# Designing a minibinder against a Pedobacter M18 family aminopeptidase

The target is an M18 family aminopeptidase from Pedobacter, possibly a single domain of it.

Target sequence: MENIIQQINQKYEGEINHIQKVGKVEISITLNRDVKTADFAQKLQDDLVKIIDELTIVKINIVDADGNLCDTFSSNQ

Starting binder sequence: SPLITPAELEEYVEMAQELLDQASKSTDPKDRKIYLDMAKDLVERVAARAASQMALDKAAEDPGEMRFLVLKMKLAVEAQ

Predicted structure:
């Protein structure tokens, strides 16, 4: 889990406000205010296919700066 | 590697149990499907050691069968 969080934080530095572990296999990614959440969610889904060998199974929630849930998907989708 | 340590197997069982619990609590069909698909993936990773392919096919369509497979995985860990 922490390895996945670290990789995502490093890759998207400047776009992510914080990542919160909300369960054993679930994280919430809160984005900075100027980030378009749908574009980020699609970009992350595309990038996970390229780095899947390094990732465990995790459910990912994309949250905007106001706390609204904008998208949810798993690392194996 | 086809070899899974007892600690790794126990971790997969705990993850699958949490996913099934979250699925049972979810009122959103999209969230429930995501949790069940993740649990199925975990069970498939240990299938050669803990469950038959026929049991996995049933579990993919029935949460009760998935819980049964997770119980079988837990019993297999305790037998080691």
């Amino acid at each position: 889990m922490e390895n996945i969080i670290q990789q995502i934080n490093q890759k998207y530095e400047g776009e992510i406000n914080h990542i919160q572990k909300v369960g054993k296999v679930e994280i919430s990614i809160t984005l900075n205010r100027d980030v378009k959440t749908a574009d980020f969610a699609q970009k992350l889904q595309d990038d996970l296919v390229k780095i899947i060998d390094e990732l465990t199974i995790v459910k990912i929630n994309i949250v905007d700066a106001d706390g609204n849930l904008c998208d949810t998907f798993s690392s194996n989708q | 590697s086809p070899l899974i340590t007892p600690a790794e197997l126990e971790e997969y069982v705990e993850m699958a149990q949490e996913l099934l619990d979250q699925a049972s609590k979810s009122t959103d069909p999209k969230d429930r499907k995501i949790y069940l698909d993740m649990a199925k993936d975990l069970v498939e990773r240990v299938a050669a050691r803990a469950a038959s392919q026929m049991a996995l096919d049933k579990a993919a369509e029935d949460p009760g069968e998935m819980r049964f497979l997770v119980l079988k995985m837990k019993l297999a860990v305790e037998a080691q």

All structures and outcomes here come from computed predictions, not from measurements of binding.

## Step 1. Position 15

The starting binder is our template, the design to beat, and its Met15 rests against target Lys24 and Val25. What happens with glycine in place of Met15?

Prediction: The change is disfavored by the calculation. No reliable bound arrangement emerges, so the reason is an inference: glycine removes a nonpolar side chain and may also loosen the binder's first helix.

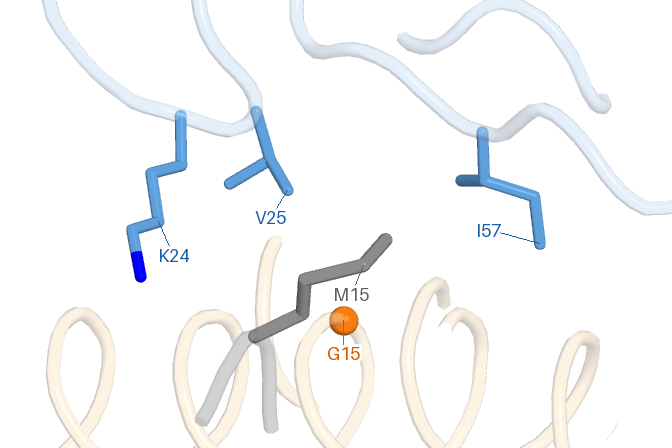
Glycine in place of Met15 near target Lys24, Val25 and Ile57, with the old side chain gray, the new residue orange and target residues blue. In every panel, a dashed line is a polar contact in that particular model; the text goes by what most predictions agree on, which may be fewer bonds.

## Step 2. Position 14

Next door, binder Glu14 forms a salt bridge with target Lys24. How does glutamine in place of Glu14 fare?

Prediction: Predicted affinity falls, and the binder's placement becomes uncertain. Glutamine is about the size of glutamate but uncharged, which suggests that attraction to the lysine helps this template.

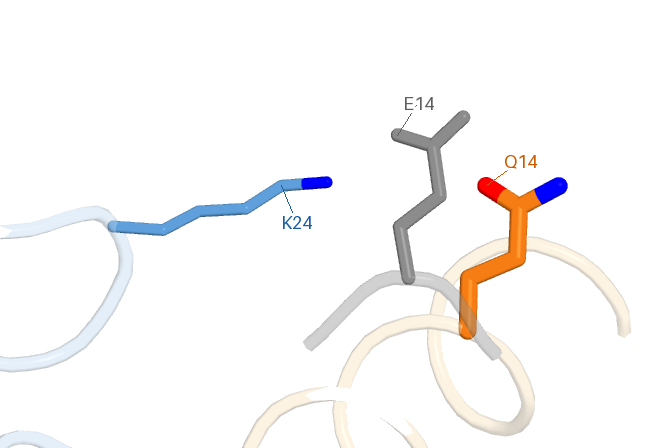
Glutamine in place of Glu14, beside target Lys24.

## Step 3. Positions 30 and 38

On the binder's second helix, Lys30 pairs with target Asp71 and touches Thr72, while Met38 nestles among target Val25, Ile57, Val58, Lys59 and Ser74. What do you expect from histidine in place of Lys30 and lysine in place of Met38?

Prediction: This is a large predicted loss, with no dependable model of the complex. A positive charge probably sits badly in a largely nonpolar patch beside target Lys59, though losing the salt bridge may also count.

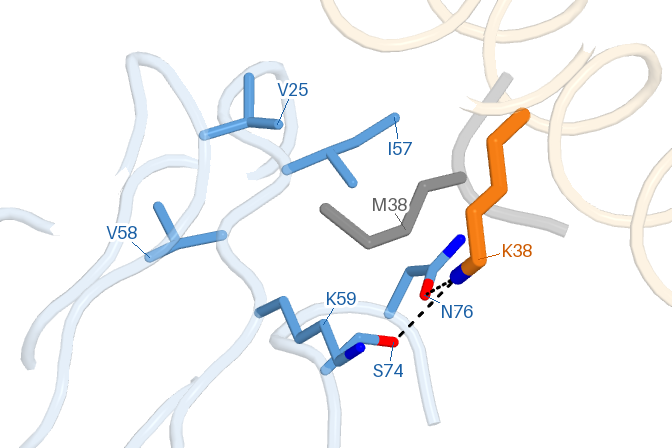
Lysine in place of Met38, among target Val25, Ile57, Val58, Lys59 and Ser74.

## Step 4. Positions 11 and 34

Binder Glu11 has no lasting contact with the target, whereas Ile34 lies against target Lys59 and Thr72. What follows from glutamine in place of Glu11 and aspartate in place of Ile34?

Prediction: The pair is predicted to be deleterious, and the binding geometry is unresolved. Aspartate could in principle pair with a lysine, but it offers little nonpolar surface and suits helices poorly. That may explain the result, although the changes are not separated.

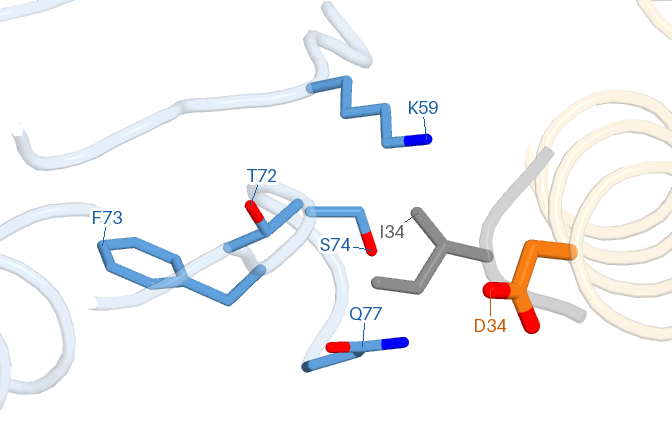
Aspartate in place of Ile34, near target Lys59 and Thr72.

## Step 5. Positions 15 and 30

Recall that binder Met15 touches target Lys24 and Val25, and binder Lys30 meets target Asp71 and Thr72. What about leucine in place of Met15 with glutamate in place of Lys30?

Prediction: The calculation disfavors the combination and cannot place the binder with confidence. Glutamate may repel target Asp71, leucine may fit less well than flexible methionine, or both.

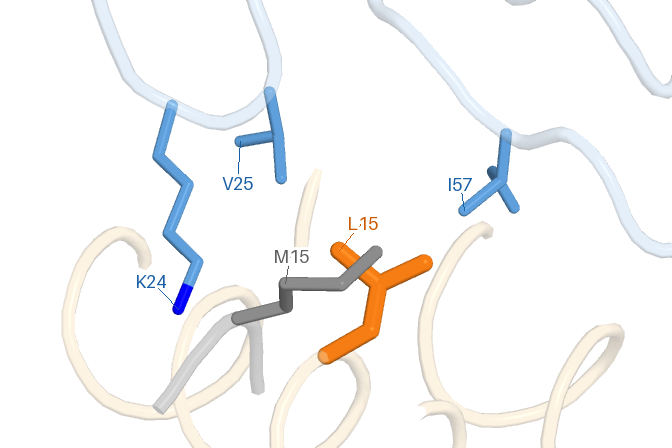
Leucine in place of Met15, near target Lys24, Val25 and Ile57.

## Step 6. Positions 41 and 45

Binder Asp41 and Arg45 both lean on target Ile57, and the aspartate also hydrogen-bonds to target Asp41's partner on the target, Asn76. How do glycine in place of Asp41 and phenylalanine in place of Arg45 compare?

Prediction: The result is a predicted loss, without a trustworthy structure to inspect. Glycine gives up the side-chain hydrogen bond and may weaken the helix, while a rigid ring may be a poor substitute for arginine.

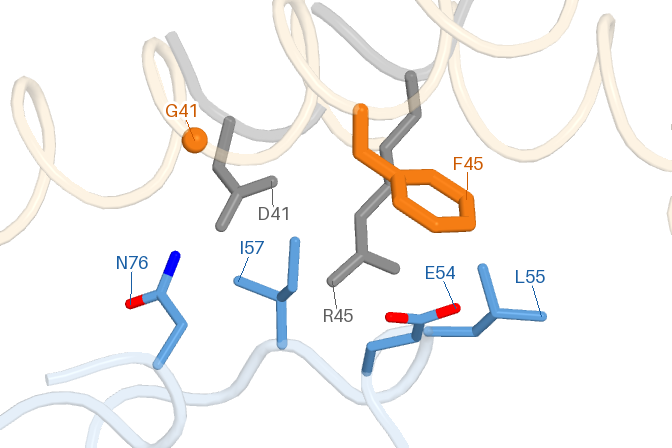
Glycine in place of Asp41 and phenylalanine in place of Arg45, with target Glu54, Leu55, Ile57 and Asn76.

## Step 7. Position 34

Binder Ile34 contacts Lys59 and Thr72 on the target's strands. What does methionine in place of Ile34 do?

Prediction: Predicted affinity rises sharply, and this design becomes the template. Met34 keeps both contacts and extends to target Phe73 and Ser74, probably because its longer, unbranched chain can lie along the strand.

Elsewhere, binder Tyr35 gains a hydrogen bond to target Lys59, binder Arg49 pairs with target Asp53, and binder Glu18 trades its bond to the target's Lys24 backbone for contact with Val25. Binder Lys30 loses its salt bridge, and Met38 leaves target Val25.

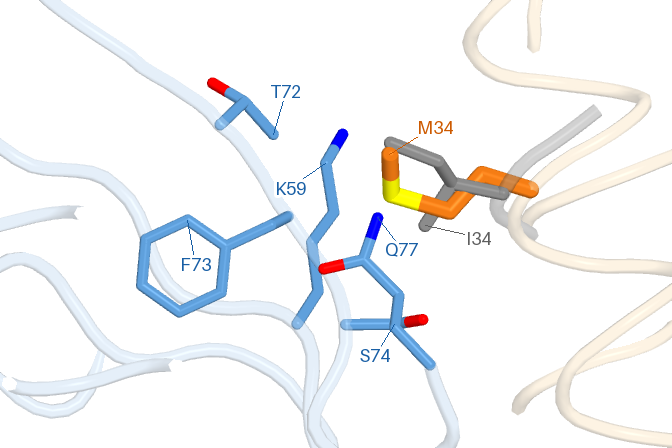
Methionine in place of Ile34, with target Lys59, Thr72, Phe73 and Ser74.

## Step 8. Positions 34 and 42

Binder Met34 now spans target Lys59, Thr72, Phe73 and Ser74, while binder Leu42 touches target Ile57. What comes of isoleucine in place of both Met34 and Leu42?

Prediction: The pair is strongly disfavored by the calculation. Ile42 still touches target Ile57, but Ile34 misses target Ser74. Binder Tyr35 loses its bond to target Lys59, and binder Tyr12 loses contact with target Leu55, though the Lys30 salt bridge returns. Branching close to the backbone at either position may shift how the helices sit.

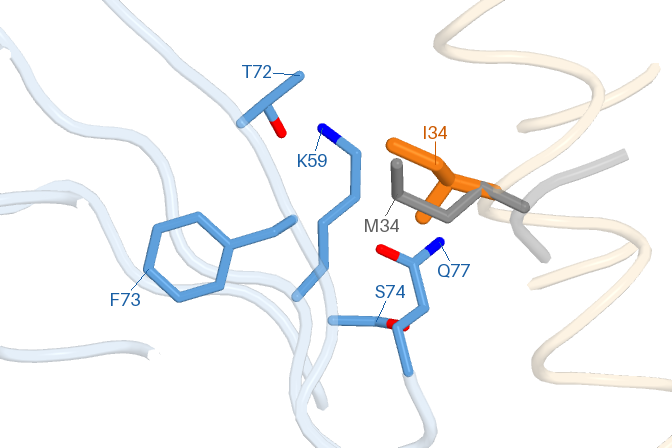
Isoleucine in place of Met34, with target Lys59, Thr72, Phe73 and Ser74.

## Step 9. Positions 34 and 41

In the template, Met34 covers the target's strands and Asp41 hydrogen-bonds to target Asn76. Where do isoleucine in place of Met34 and threonine in place of Asp41 take us?

Prediction: Predicted affinity falls. Thr41 preserves the bond to Asn76 and adds contact with target Ile57, but Ile34 reaches neither Phe73 nor Ser74 on the target. Binder Tyr12 and Tyr35 lose the same contacts as in step 8. Shorter reach at position 34 is a plausible cause, without excluding a cost from threonine.

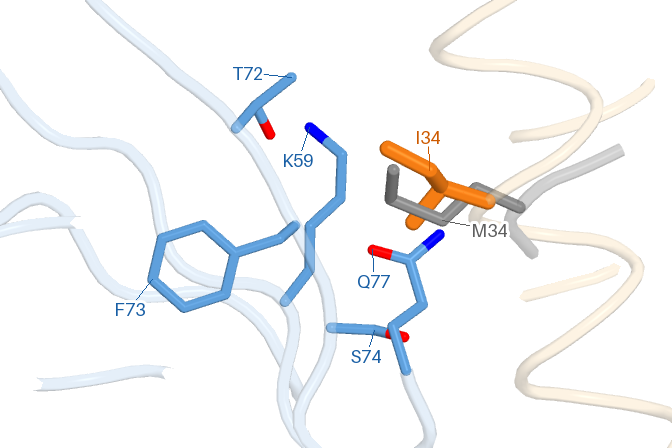
Isoleucine in place of Met34, facing target Lys59 and Thr72 through Ser74.

## Step 10. Position 22

Gln22, on the binder's first helix, makes no consistent contact with the target. What is the effect of lysine in place of Gln22?

Prediction: The change is predicted to be deleterious. Yet Lys22 forms a salt bridge with target Glu26, touches Val25 and hydrogen-bonds to the backbone of target Val22. Binder Arg49 does lose its bridge to target Asp53, but the contacts do not clearly explain the outcome.

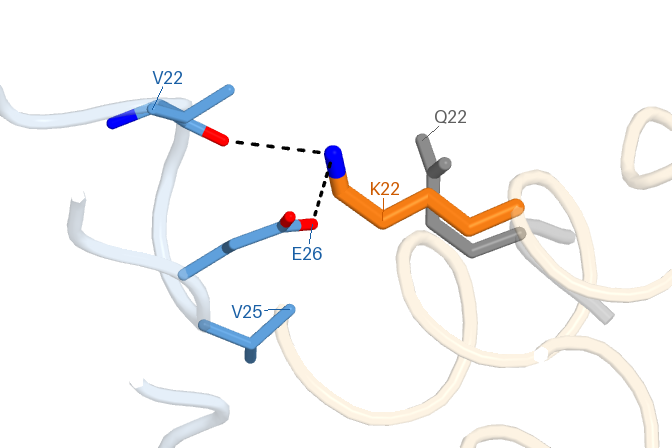
Lysine in place of binder Gln22, near target Val22, Val25 and Glu26.

## Step 11. Positions 15 and 56

Binder Met15 now rests on target Val25, and binder Leu56 has no regular target partner. How does the design respond to isoleucine in place of Met15 and serine in place of Leu56?

Prediction: This is a predicted gain, and both changes enter the template. Ile15 only grazes target Lys24 and Val25, and Ser56 makes no persistent contact. The interface offers no evident explanation; either change might act through the binder's own fold.

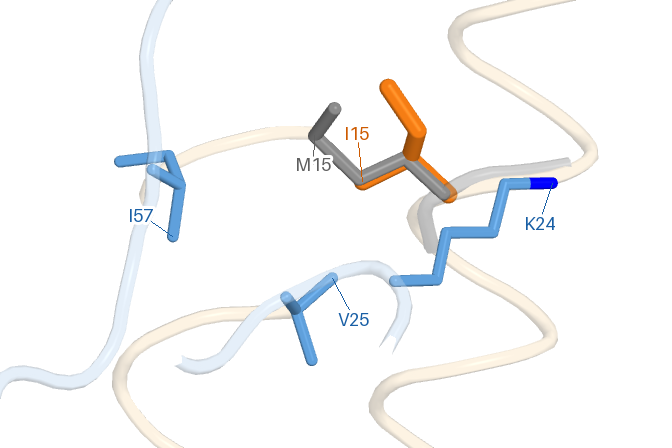
Isoleucine in place of Met15, near target Lys24, Val25 and Ile57.

## Step 12. Positions 12 and 18

Binder Tyr12 lies against target Leu55, and binder Glu18 against target Lys24 and Val25. What would alanine in place of Tyr12 and asparagine in place of Glu18 bring?

Prediction: They bring a predicted loss. Ala12 no longer reaches Leu55, and Asn18 retains only Lys24, although binder Ile15 settles onto target Val25. Both side chains are shorter, so thinner coverage of the target's loops is a likely reason.

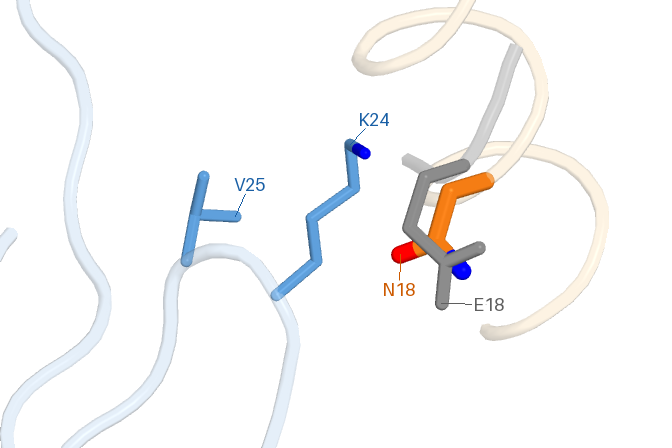
Asparagine in place of Glu18, beside target Lys24 and Val25.

## Step 13. Positions 34 and 54

Binder Met34 still touches target Lys59 and Thr72 through Ser74, while binder Met54 has no stable target contact. What happens with isoleucine in place of Met34 and leucine in place of Met54?

Prediction: The pair is predicted to be about neutral, and the template stays. Ile34 gives up target Phe73 and Ser74, and binder Glu18 loses target Lys24 and Val25, so contacts alone would suggest a loss. Perhaps Leu54 compensates, or this template depends less on Met34.

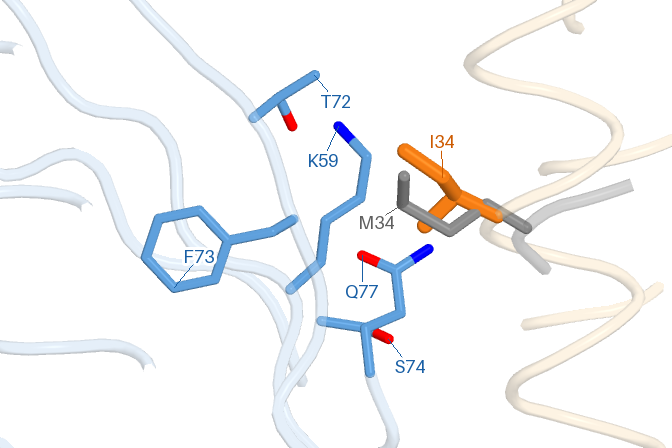
Isoleucine in place of Met34, alongside target Lys59, Thr72, Phe73 and Ser74.

## Step 14. Positions 12 and 34

Consider again binder Tyr12 on target Leu55, and binder Met34 across the target's strands. How do isoleucine in place of Tyr12 and leucine in place of Met34 perform?

Prediction: The calculation disfavors them. Ile12 holds on to Leu55, but Leu34 keeps only target Lys59 and Ser74. Binder Ile15 and Leu42 gain contacts, apparently without compensating. Leucine may be the wrong shape to cover target Thr72 and Phe73, though the missing tyrosine ring could matter too.

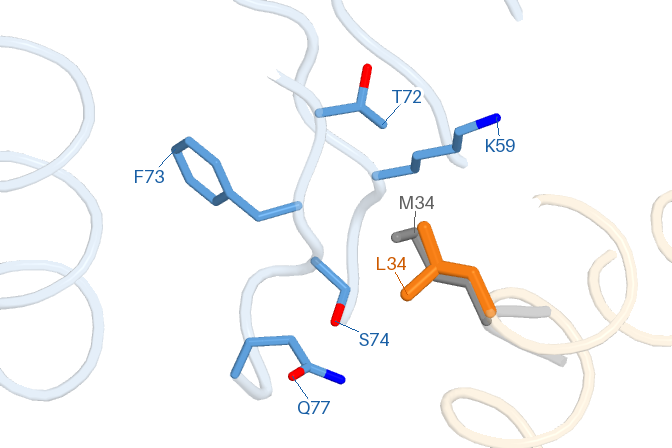
Leucine in place of Met34, with target Lys59, Thr72, Phe73 and Ser74.

## Step 15. Position 34

The template keeps Met34 against target Lys59, Thr72, Phe73 and Ser74. What do you expect from tyrosine in place of Met34?

Prediction: Predicted affinity falls steeply, and no convincing bound structure appears. The bulky, rigid ring probably cannot adapt to a surface that methionine can follow.

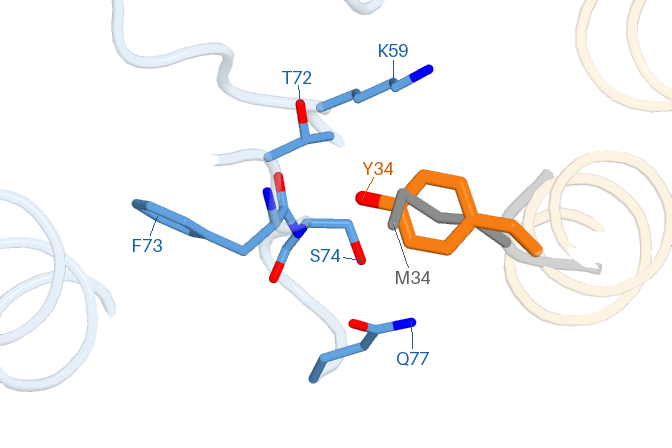
Tyrosine in place of Met34, with target Lys59, Thr72, Phe73 and Ser74.

## Step 16. Positions 18 and 54

Binder Glu18 lies on target Lys24 and Val25, and binder Met54 has no steady partner on the target. What results from phenylalanine in place of Glu18 and leucine in place of Met54?

Prediction: The pair is predicted to be beneficial, and both changes are kept. Phe18 touches the same target residues, and Leu54 finds no lasting contact. Binder Tyr35 loses its hydrogen bond to target Glu26, and binder Leu42 leaves target Ile57. The ring may better cover the valine and the lysine's nonpolar stem, but Leu54 could contribute, as step 13 also allows.

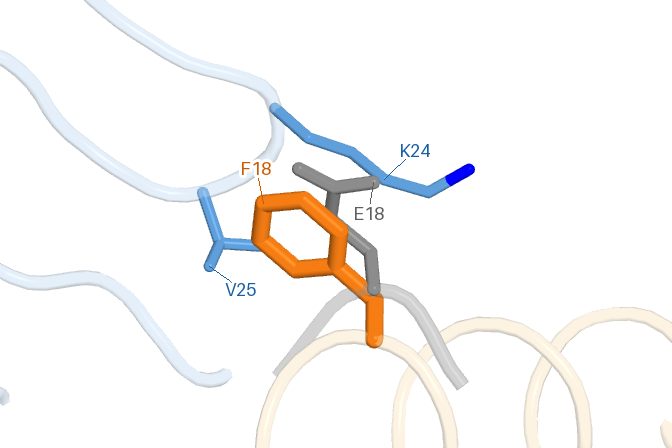
Phenylalanine in place of Glu18, beside target Lys24 and Val25.

## What the predictions favor

The best design comes from step 16. It carries Ile15, Phe18, Met34, Leu54 and Ser56, and represents a large predicted gain over the start, with a confidently modelled interface.

Final binder sequence: SPLITPAELEEYVEIAQFLLDQASKSTDPKDRKMYLDMAKDLVERVAARAASQLASDKAAEDPGEMRFLVLKMKLAVEAQ

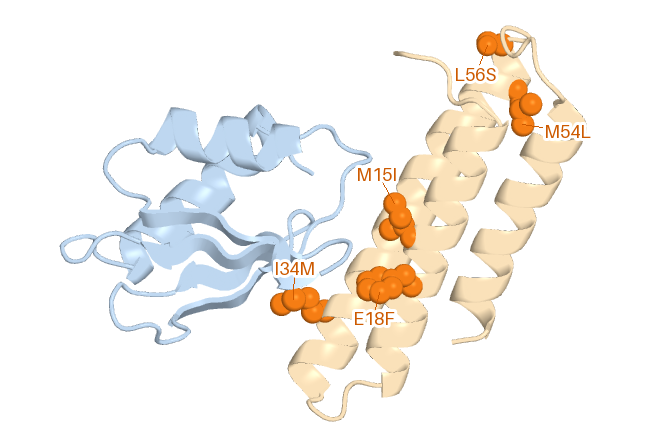
The whole final complex, with the target pale blue, the binder pale orange and side chains that differ from the start as orange spheres.

The predictions favor flexible, nonpolar side chains against the target's strands. Binder Met34 covers target Lys59 and Thr72 through Ser74, and binder Met38 covers target Ile57 through Lys59, plus Ser74. Methionine at position 34 is the only gain traced to a single change, although isoleucine there is tolerated in a later template alongside Leu54.

Against the target's loops, the favored design sets aromatic rings: binder Tyr12 on Leu55, and binder Phe18 on Lys24 and Val25. Polar groups complete the interface. Binder Tyr35 hydrogen-bonds to target Lys59, binder Asp37 and Asp41 bond to target Asn76, and binder Arg45 and Arg49 engage the backbone and charge of target Glu54, respectively.

The calculation disfavors tyrosine at binder position 34, glycine at 15, glutamine at 14 and lysine at 22. Paired changes also argue, less directly, against charge at 34 or 38 and short side chains at 12 and 18. Added contacts alone do not ensure a predicted gain.